The target was a nucleotidyltransferase domain-containing protein from a Planctomycetota bacterium.

Target sequence: MNPDPASLEIARSFVRRAASDVRVVEGYLFGSRARGAATEESDFDILLVSPDFEGVKPHKRPVPLFRHWDYSVSGLDLLCFTPEEFSRSRGMLSIVADVLPTAVPLHP

Starting minibinder sequence: MAELFTERRLRHLVKQFAKILERAGKVSPSEAEEIARKALKKFIEEKKGNFTFEEALEVIEELFDKFLDNF

This is the structural model for those sequences.
């Protein structure tokens, strides 16, 4: 399934803006928008990988990046991992392993 | 440039705050949304609706830190 082009551009634009604050090593769109199953009301589900999340509590990592999201579009569900966490999570029962097979890369 | 407060943008922000609380493992999804809504409602009442979206984001970051430190 392919995401629609508008969803891809919105997500890529967010990642580009977020990259001004953190070193984005990998980015992924996941969830219904990645599968091409979204409506306009669907949240954007985005996963970012950055070494700059090291030492930051997982639940606090997304908060400084919210200012880069256009909240008039829809909601954002943002998951933030360090490279080591991302690599480890791919090899185990985790949300990363669950979503990655259908995720769409958002290259910086 | 400061963006103006709108109900649509606030609604999306409340959802994001709630998702973060839920992932912290401290509350259920419905409890997380209620907590986020009450926290922002209190801020909105204190400012009497006269604030920018960036001001709301700053308050949310502060409330998030304080709220989670109390779990």
């Amino acid at each position: 399934m392919n995401p629609d082009p508008a969803s891809l551009e919105i997500a890529r634009s967010f990642v580009r803006r977020a990259a001004s604050d953190v070193r984005v090593v990998e980015g992924y769109l996941f969830g219904s928008r990645a599968r091409g199953a979204a409506t306009e009301e669907s949240d954007f589900d985005i996963l970012l990988v950055s070494p700059d999340f090291e030492g930051v509590k997982p639940h606090k990592r997304p908060v400084p990046l919210f200012r880069h999201w256009d909240y008039s579009v829809s909601g954002l569900d943002l998951l933030c991992f360090t490279p080591e966490e991302f690599s480890r999570s791919r090899g185990m029962l985790s949300i990363v392993a669950d979503v990655l097979p259908t995720a769409v890369p958002l290259h910086p | 440039m400061a963006e103006l407060f709108t109900e649509r943008r606030l609604r999306h922000l409340v959802k994001q705050f709630a998702k973060i609380l839920e992932r912290a493992g401290k509350v259920s999804p419905s409890e997380a949304e209620e907590i986020a809504r009450k926290a922002l409602k209190k801020f909105i009442e204190e400012k009497k609706g006269n604030f920018t979206f960036e001001e709301a984001l700053e308050v949310i970051e502060e409330l998030f830190d304080k709220f989670l430190d109390n779990f």

None of these binders was made or assayed; all structures and binding outcomes are computed predictions.

## Trial 1: Positions 12 and 24

H12→R/A24→Y was predicted to be advantageous and became the parent, the design on which further substitutions were made. On binder helix 1, R12 kept histidine's contacts with target Y71, S74 and G75, adding a salt bridge to E41 and a hydrogen bond to the S72 backbone. A24 had only grazed target H59, whereas the larger Y24 lay against both P58 and H59. Either substitution could have supplied the gain.

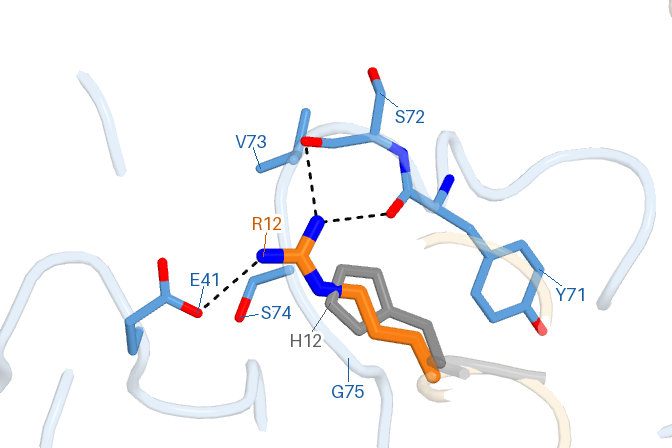
H12→R beside target E41 and Y71 to G75, with the old side chain gray, the new one orange and target residues blue. In every panel, a dashed line is a polar contact in that particular model; the text goes by what most predictions agree on, which may be fewer bonds.

## Trial 2: Positions 8 and 57

R8→E/L57→V was predicted to be tolerated, without benefit, and was not retained. Binder R8 had had little contact to lose. On helix 3, L57 had rested on target V63 and F66, while the shorter valine scarcely reached V63. A new salt bridge from binder E61 to target K60 may have offset this and other losses.

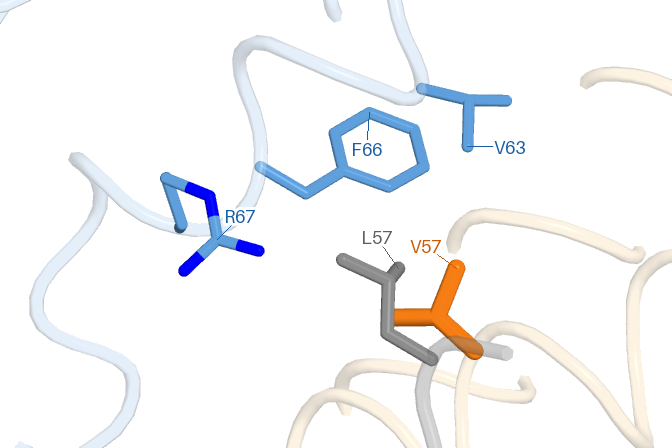
L57→V with target V63, F66 and R67.

## Trial 3: Position 9

The single substitution R9→E was predicted to be advantageous and was carried forward. Both side chains packed from helix 1 against target Y71 and S72, but glutamate also hydrogen-bonded to the S72 backbone, and binder F5 gained contact with Y71. These additions may have helped, although E9 sat near the like charge of target D70, so the contacts gave no simple explanation.

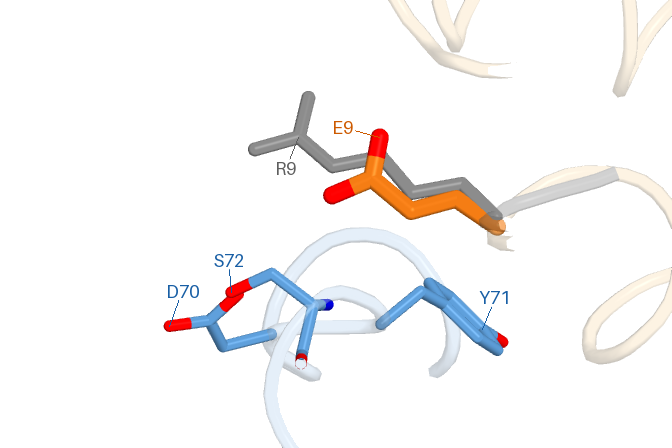
R9→E with target D70, Y71 and S72.

## Trial 4: Position 15

K15→R was predicted to be neutral, and the parent kept lysine. Either residue formed a salt bridge from helix 1 to target D43, suggesting that the two positive groups served equally well.

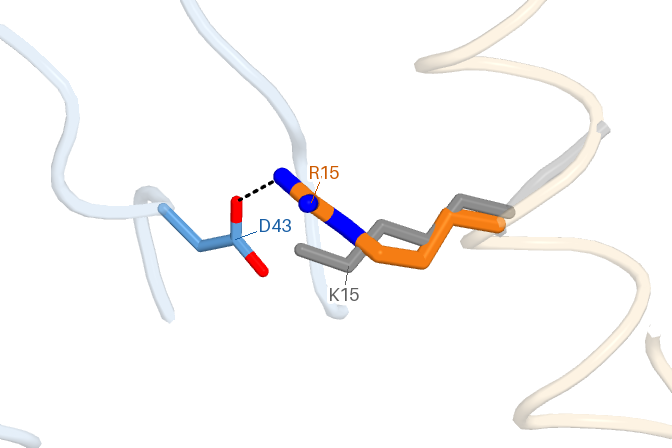
K15→R beside target D43.

## Trial 5: Positions 16, 54 and 68

Together, Q16→A/E54→D/L68→F were predicted to be advantageous, and all were kept. On helix 1, alanine gave up glutamine's contacts with target Y71 and L76 but still touched F66, while binder I20 gained contact with target P62. On helix 3, D54 preserved the salt bridge to target R67, and F68 replaced leucine against target H59. A smaller residue at 16 may have let the helix settle closer, but its contribution was not isolated.

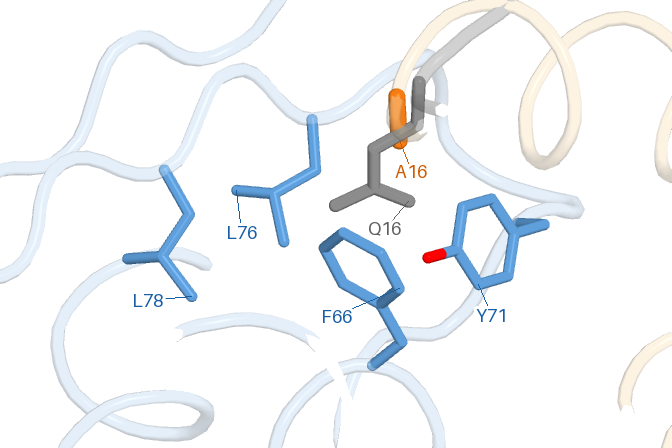
Q16→A with target F66, Y71, L76 and L78.

## Trial 6: Positions 19 and 57

K19→L/L57→F, predicted to be advantageous, gave the next parent. On helix 1, L19 leaned on target D77 as lysine had. Binder L57 had by now only brushed target R67, whereas F57 reached V63 and F66. Fuller coverage of this hydrophobic patch was a plausible cause, though L19 may also have contributed.

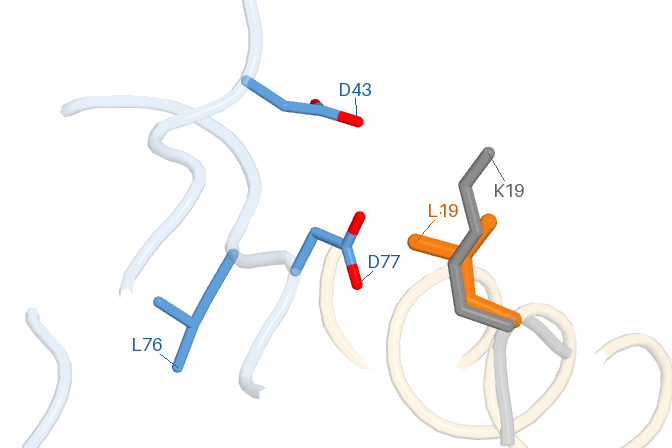
K19→L with target D43, L76 and D77.

## Trial 7: Positions 1 and 21

M1→N/L21→M was predicted to be advantageous and was adopted. Neither the binder's N-terminal residue nor position 21 on helix 1 made lasting contact with the target, before or after. Binder D65 lost its salt bridge to target K60, and the contacts left the improvement unexplained.

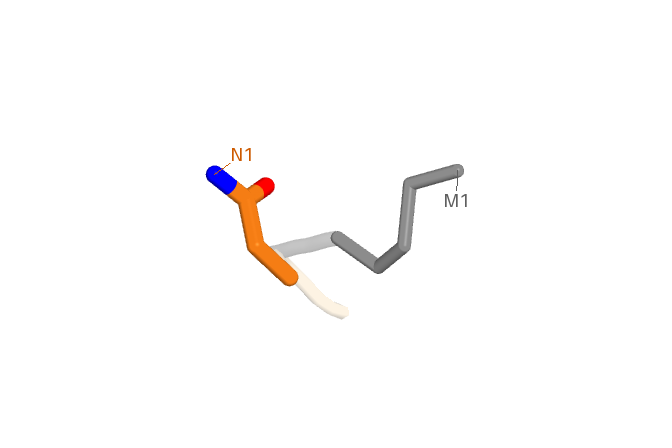
M1→N, with no target residue near enough to be drawn.

## Trial 8: Positions 5, 17 and 57

F5→R/F17→I/F57→D was predicted to be severely damaging and was discarded. The variant could not be placed reliably on the target. In the parent, loop residue F5 had touched target Y71, while F17 on helix 1 and F57 on helix 3 converged on target V63 and F66. Removing these rings and bringing a charge to a hydrophobic patch probably undermined the interface.

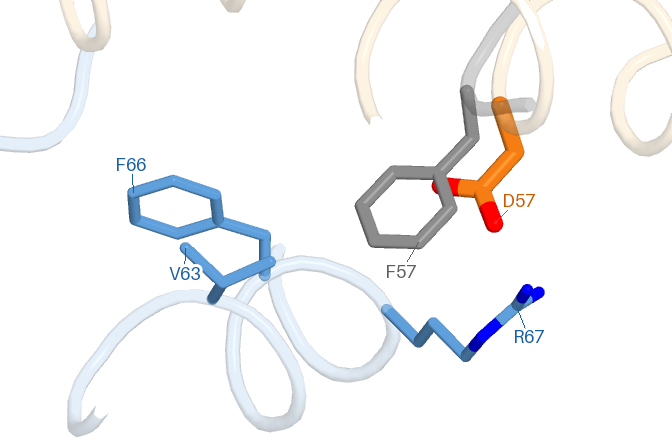
F57→D, with the variant laid onto the parent's pose, beside target V63, F66 and R67.

## Trial 9: Positions 8, 16 and 24

For R8→K/A16→E/Y24→R, the predicted effect was strongly damaging, and the parent stood. No dependable binding orientation emerged. Previously, binder R8 had paired with target E41, A16 had touched target F66, and Y24 had covered target P58 and H59. Burying a carboxylate beside F66 or losing the tyrosine ring could each have been costly.

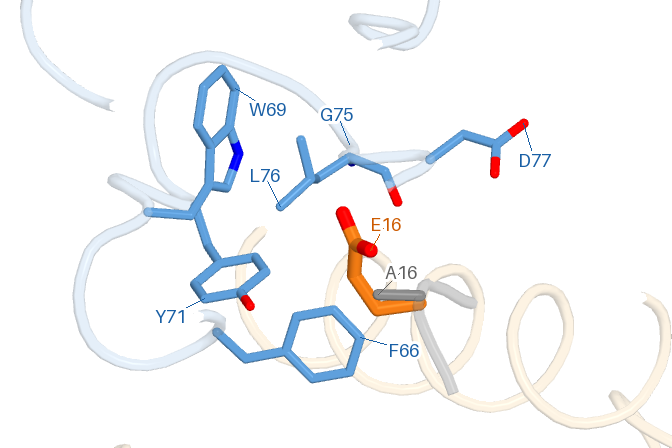
A16→E, superimposed on the parent's pose, near target F66, W69, Y71 and L76.

## Trial 10: Positions 14, 29 and 60

V14→I/P29→L/I60→L was predicted to be advantageous and replaced the parent. These positions, on binder helices 1, 2 and 3 respectively, had no persistent target contact in either design. Elsewhere, binder F57 and E61 lost contact with target R67 and V63. The interface did not explain the gain; better internal packing or helix stability remained a possibility.

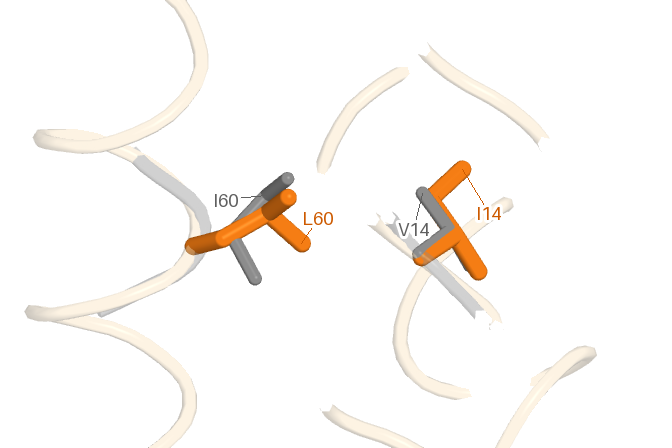
V14→I/I60→L, with no target residue close enough to appear.

## Trial 11: Positions 12, 16 and 64

The combination R12→L/A16→W/F64→Q was predicted to be severely damaging and was dropped. Its position on the target was too uncertain to assign contacts. Leucine could not reproduce R12's polar bonds to target E41, Y71 and S72, and tryptophan may have been too bulky where A16 had met target F66. On helix 3, glutamine removed the ring that had lain against target H59 and V63.

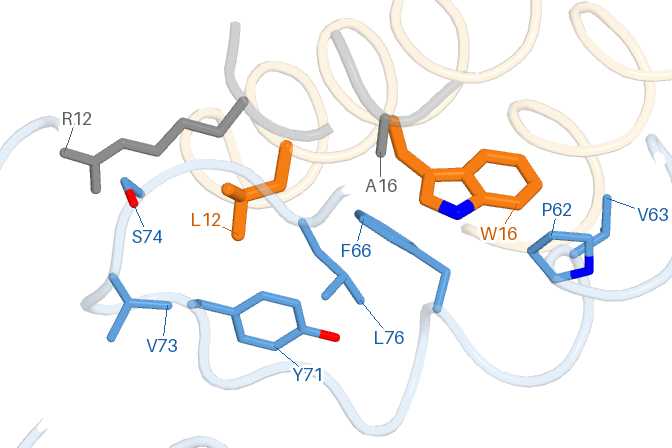
R12→L/A16→W with target residues including V63, F66, Y71 and S74.

## Trial 12: Positions 9 and 17

E9→W/F17→E was predicted to be highly damaging and was not kept. W9 still packed against target Y71 and S72 but lacked the backbone hydrogen bond, and binder F5 left Y71. E17 touched target F66 but no longer V63. Placing an acid against that nonpolar surface was a likely penalty, though it could not be separated from the effect of W9.

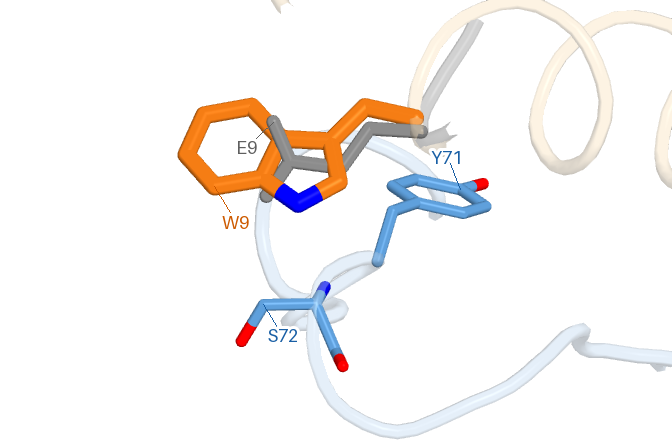
E9→W beside target Y71 and S72.

## Trial 13: Positions 5 and 20

F5→W/I20→T was predicted to be damaging, leaving the parent in place. W5 maintained the contact with target Y71. Binder I20 had spanned target H59, P62 and F66, but the smaller, more polar threonine reached only H59, and binder L13 also lost F66. Thinner hydrophobic packing may have accounted for the decline.

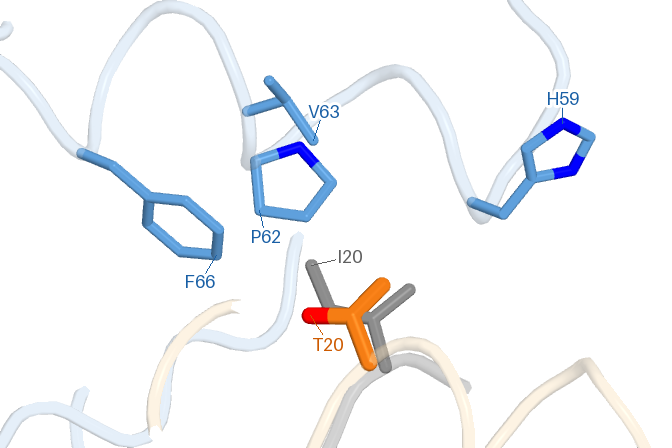
I20→T with target H59, P62, V63 and F66.

## Trial 14: Position 12

The reversion R12→H was predicted to be tolerated, with no gain, so arginine stayed. Histidine lost the bonds to target E41 and S72 but kept the Y71 backbone hydrogen bond and the packing against Y71, S74 and G75. Binder R8 gained hydrogen bonds to the backbone of target S72 and V73, perhaps compensating. R12's salt bridge thus appeared dispensable in this parent.

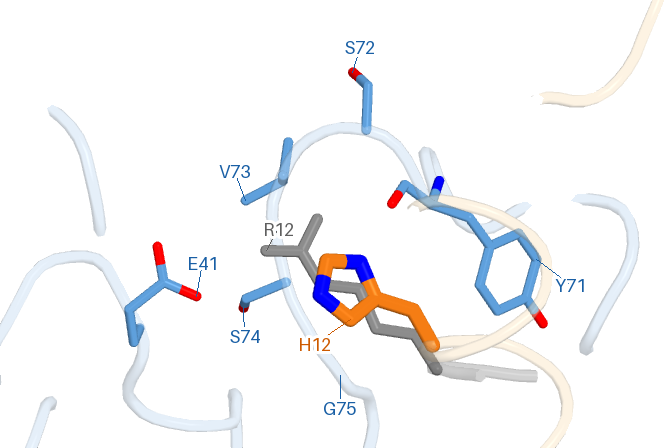
R12→H with target E41 and Y71 to G75.

## Trial 15: Positions 12 and 64

R12→L/F64→R was predicted to be severely damaging and was set aside. L12 still touched target Y71 and S74, but lacked the Y71 hydrogen bond and G75 contact common to arginine and histidine. R64 traded phenylalanine's packing against target H59 for a hydrogen bond and lay against V63 and the positively charged K60. Lost hydrogen bonding at 12, charge repulsion at 64, or both may have been responsible.

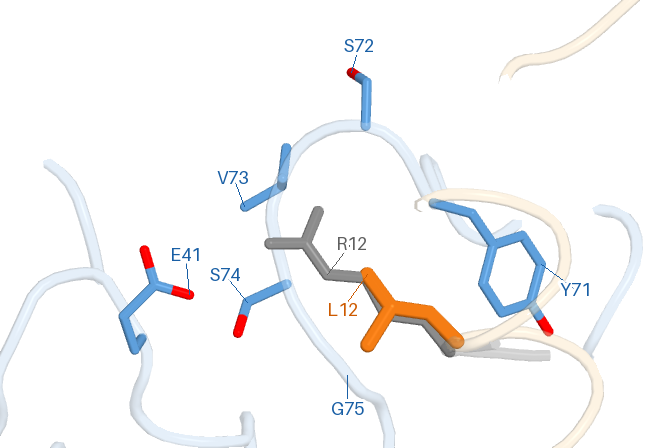
R12→L with target E41 and Y71 to G75.

## Trial 16: Positions 9, 19 and 57

E9→F/L19→K/F57→Y, predicted to be strongly damaging, was not adopted. F9 lost the hydrogen bond to target S72. Y57 hydrogen-bonded to the backbone of target V63 but left F66, as did binder L13 and I20. K19 gained salt bridges to target D43 and D77, which apparently could not make up for these losses.

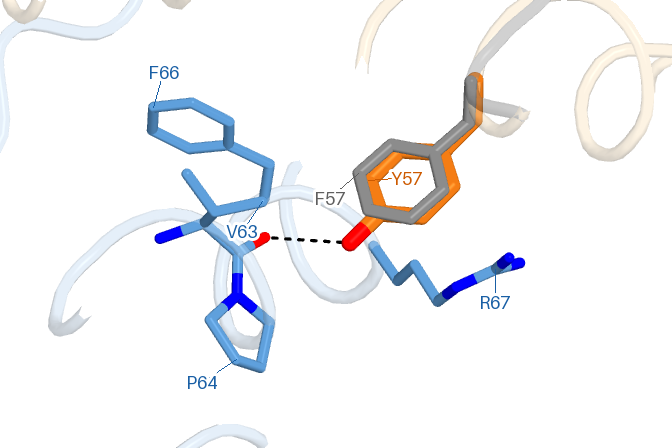
F57→Y with target V63, P64, F66 and R67.

## The final design and the target's preferences

The best design arose in trial 10 and was predicted to be far better than the start. It carried M1→N/R9→E/H12→R/V14→I/Q16→A/K19→L/L21→M/A24→Y/P29→L/E54→D/L57→F/I60→L/L68→F.

Final sequence: NAELFTERELRRLIKAFALIMERYGKVSLSEAEEIARKALKKFIEEKKGNFTFDEAFEVLEELFDKFFDNF

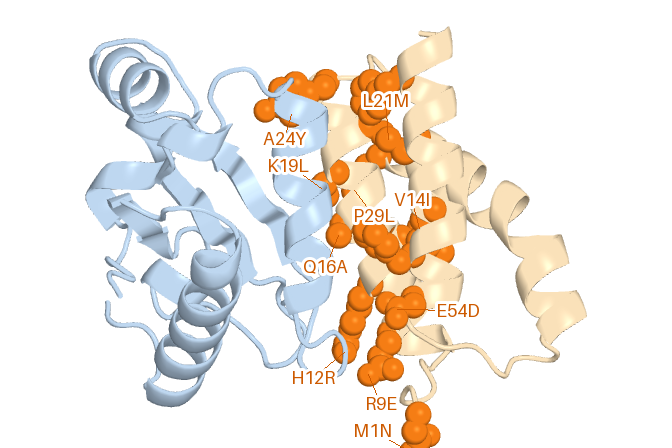
The final complex, with the target pale blue, the binder pale orange and side chains differing from the start as orange spheres.

The predictions favored hydrophobic coverage of the target helix from P58 to F66. Binder L13, F17, I20 and F57 surrounded target F66 alongside a small A16, while aromatic Y24, F64 and F68 gathered around target H59. Against the target loop containing Y71 and S72, they favored hydrogen-bonding side chains: glutamate at binder position 9 and arginine or histidine at 12. Binder K15, R23 and D54 complemented target D43, D77 and R67 respectively, with arginine equally acceptable at 15.

The predictions disfavored designs with charge at binder positions 16, 17, 57 or 64, bulk at 16, more polar residues at 20, 57 or 64, aromatics at 9, or leucine at 12. These substitutions were all tried in combinations, so their individual costs remained uncertain, but extra salt bridges did not rescue designs that lost packing around target F66.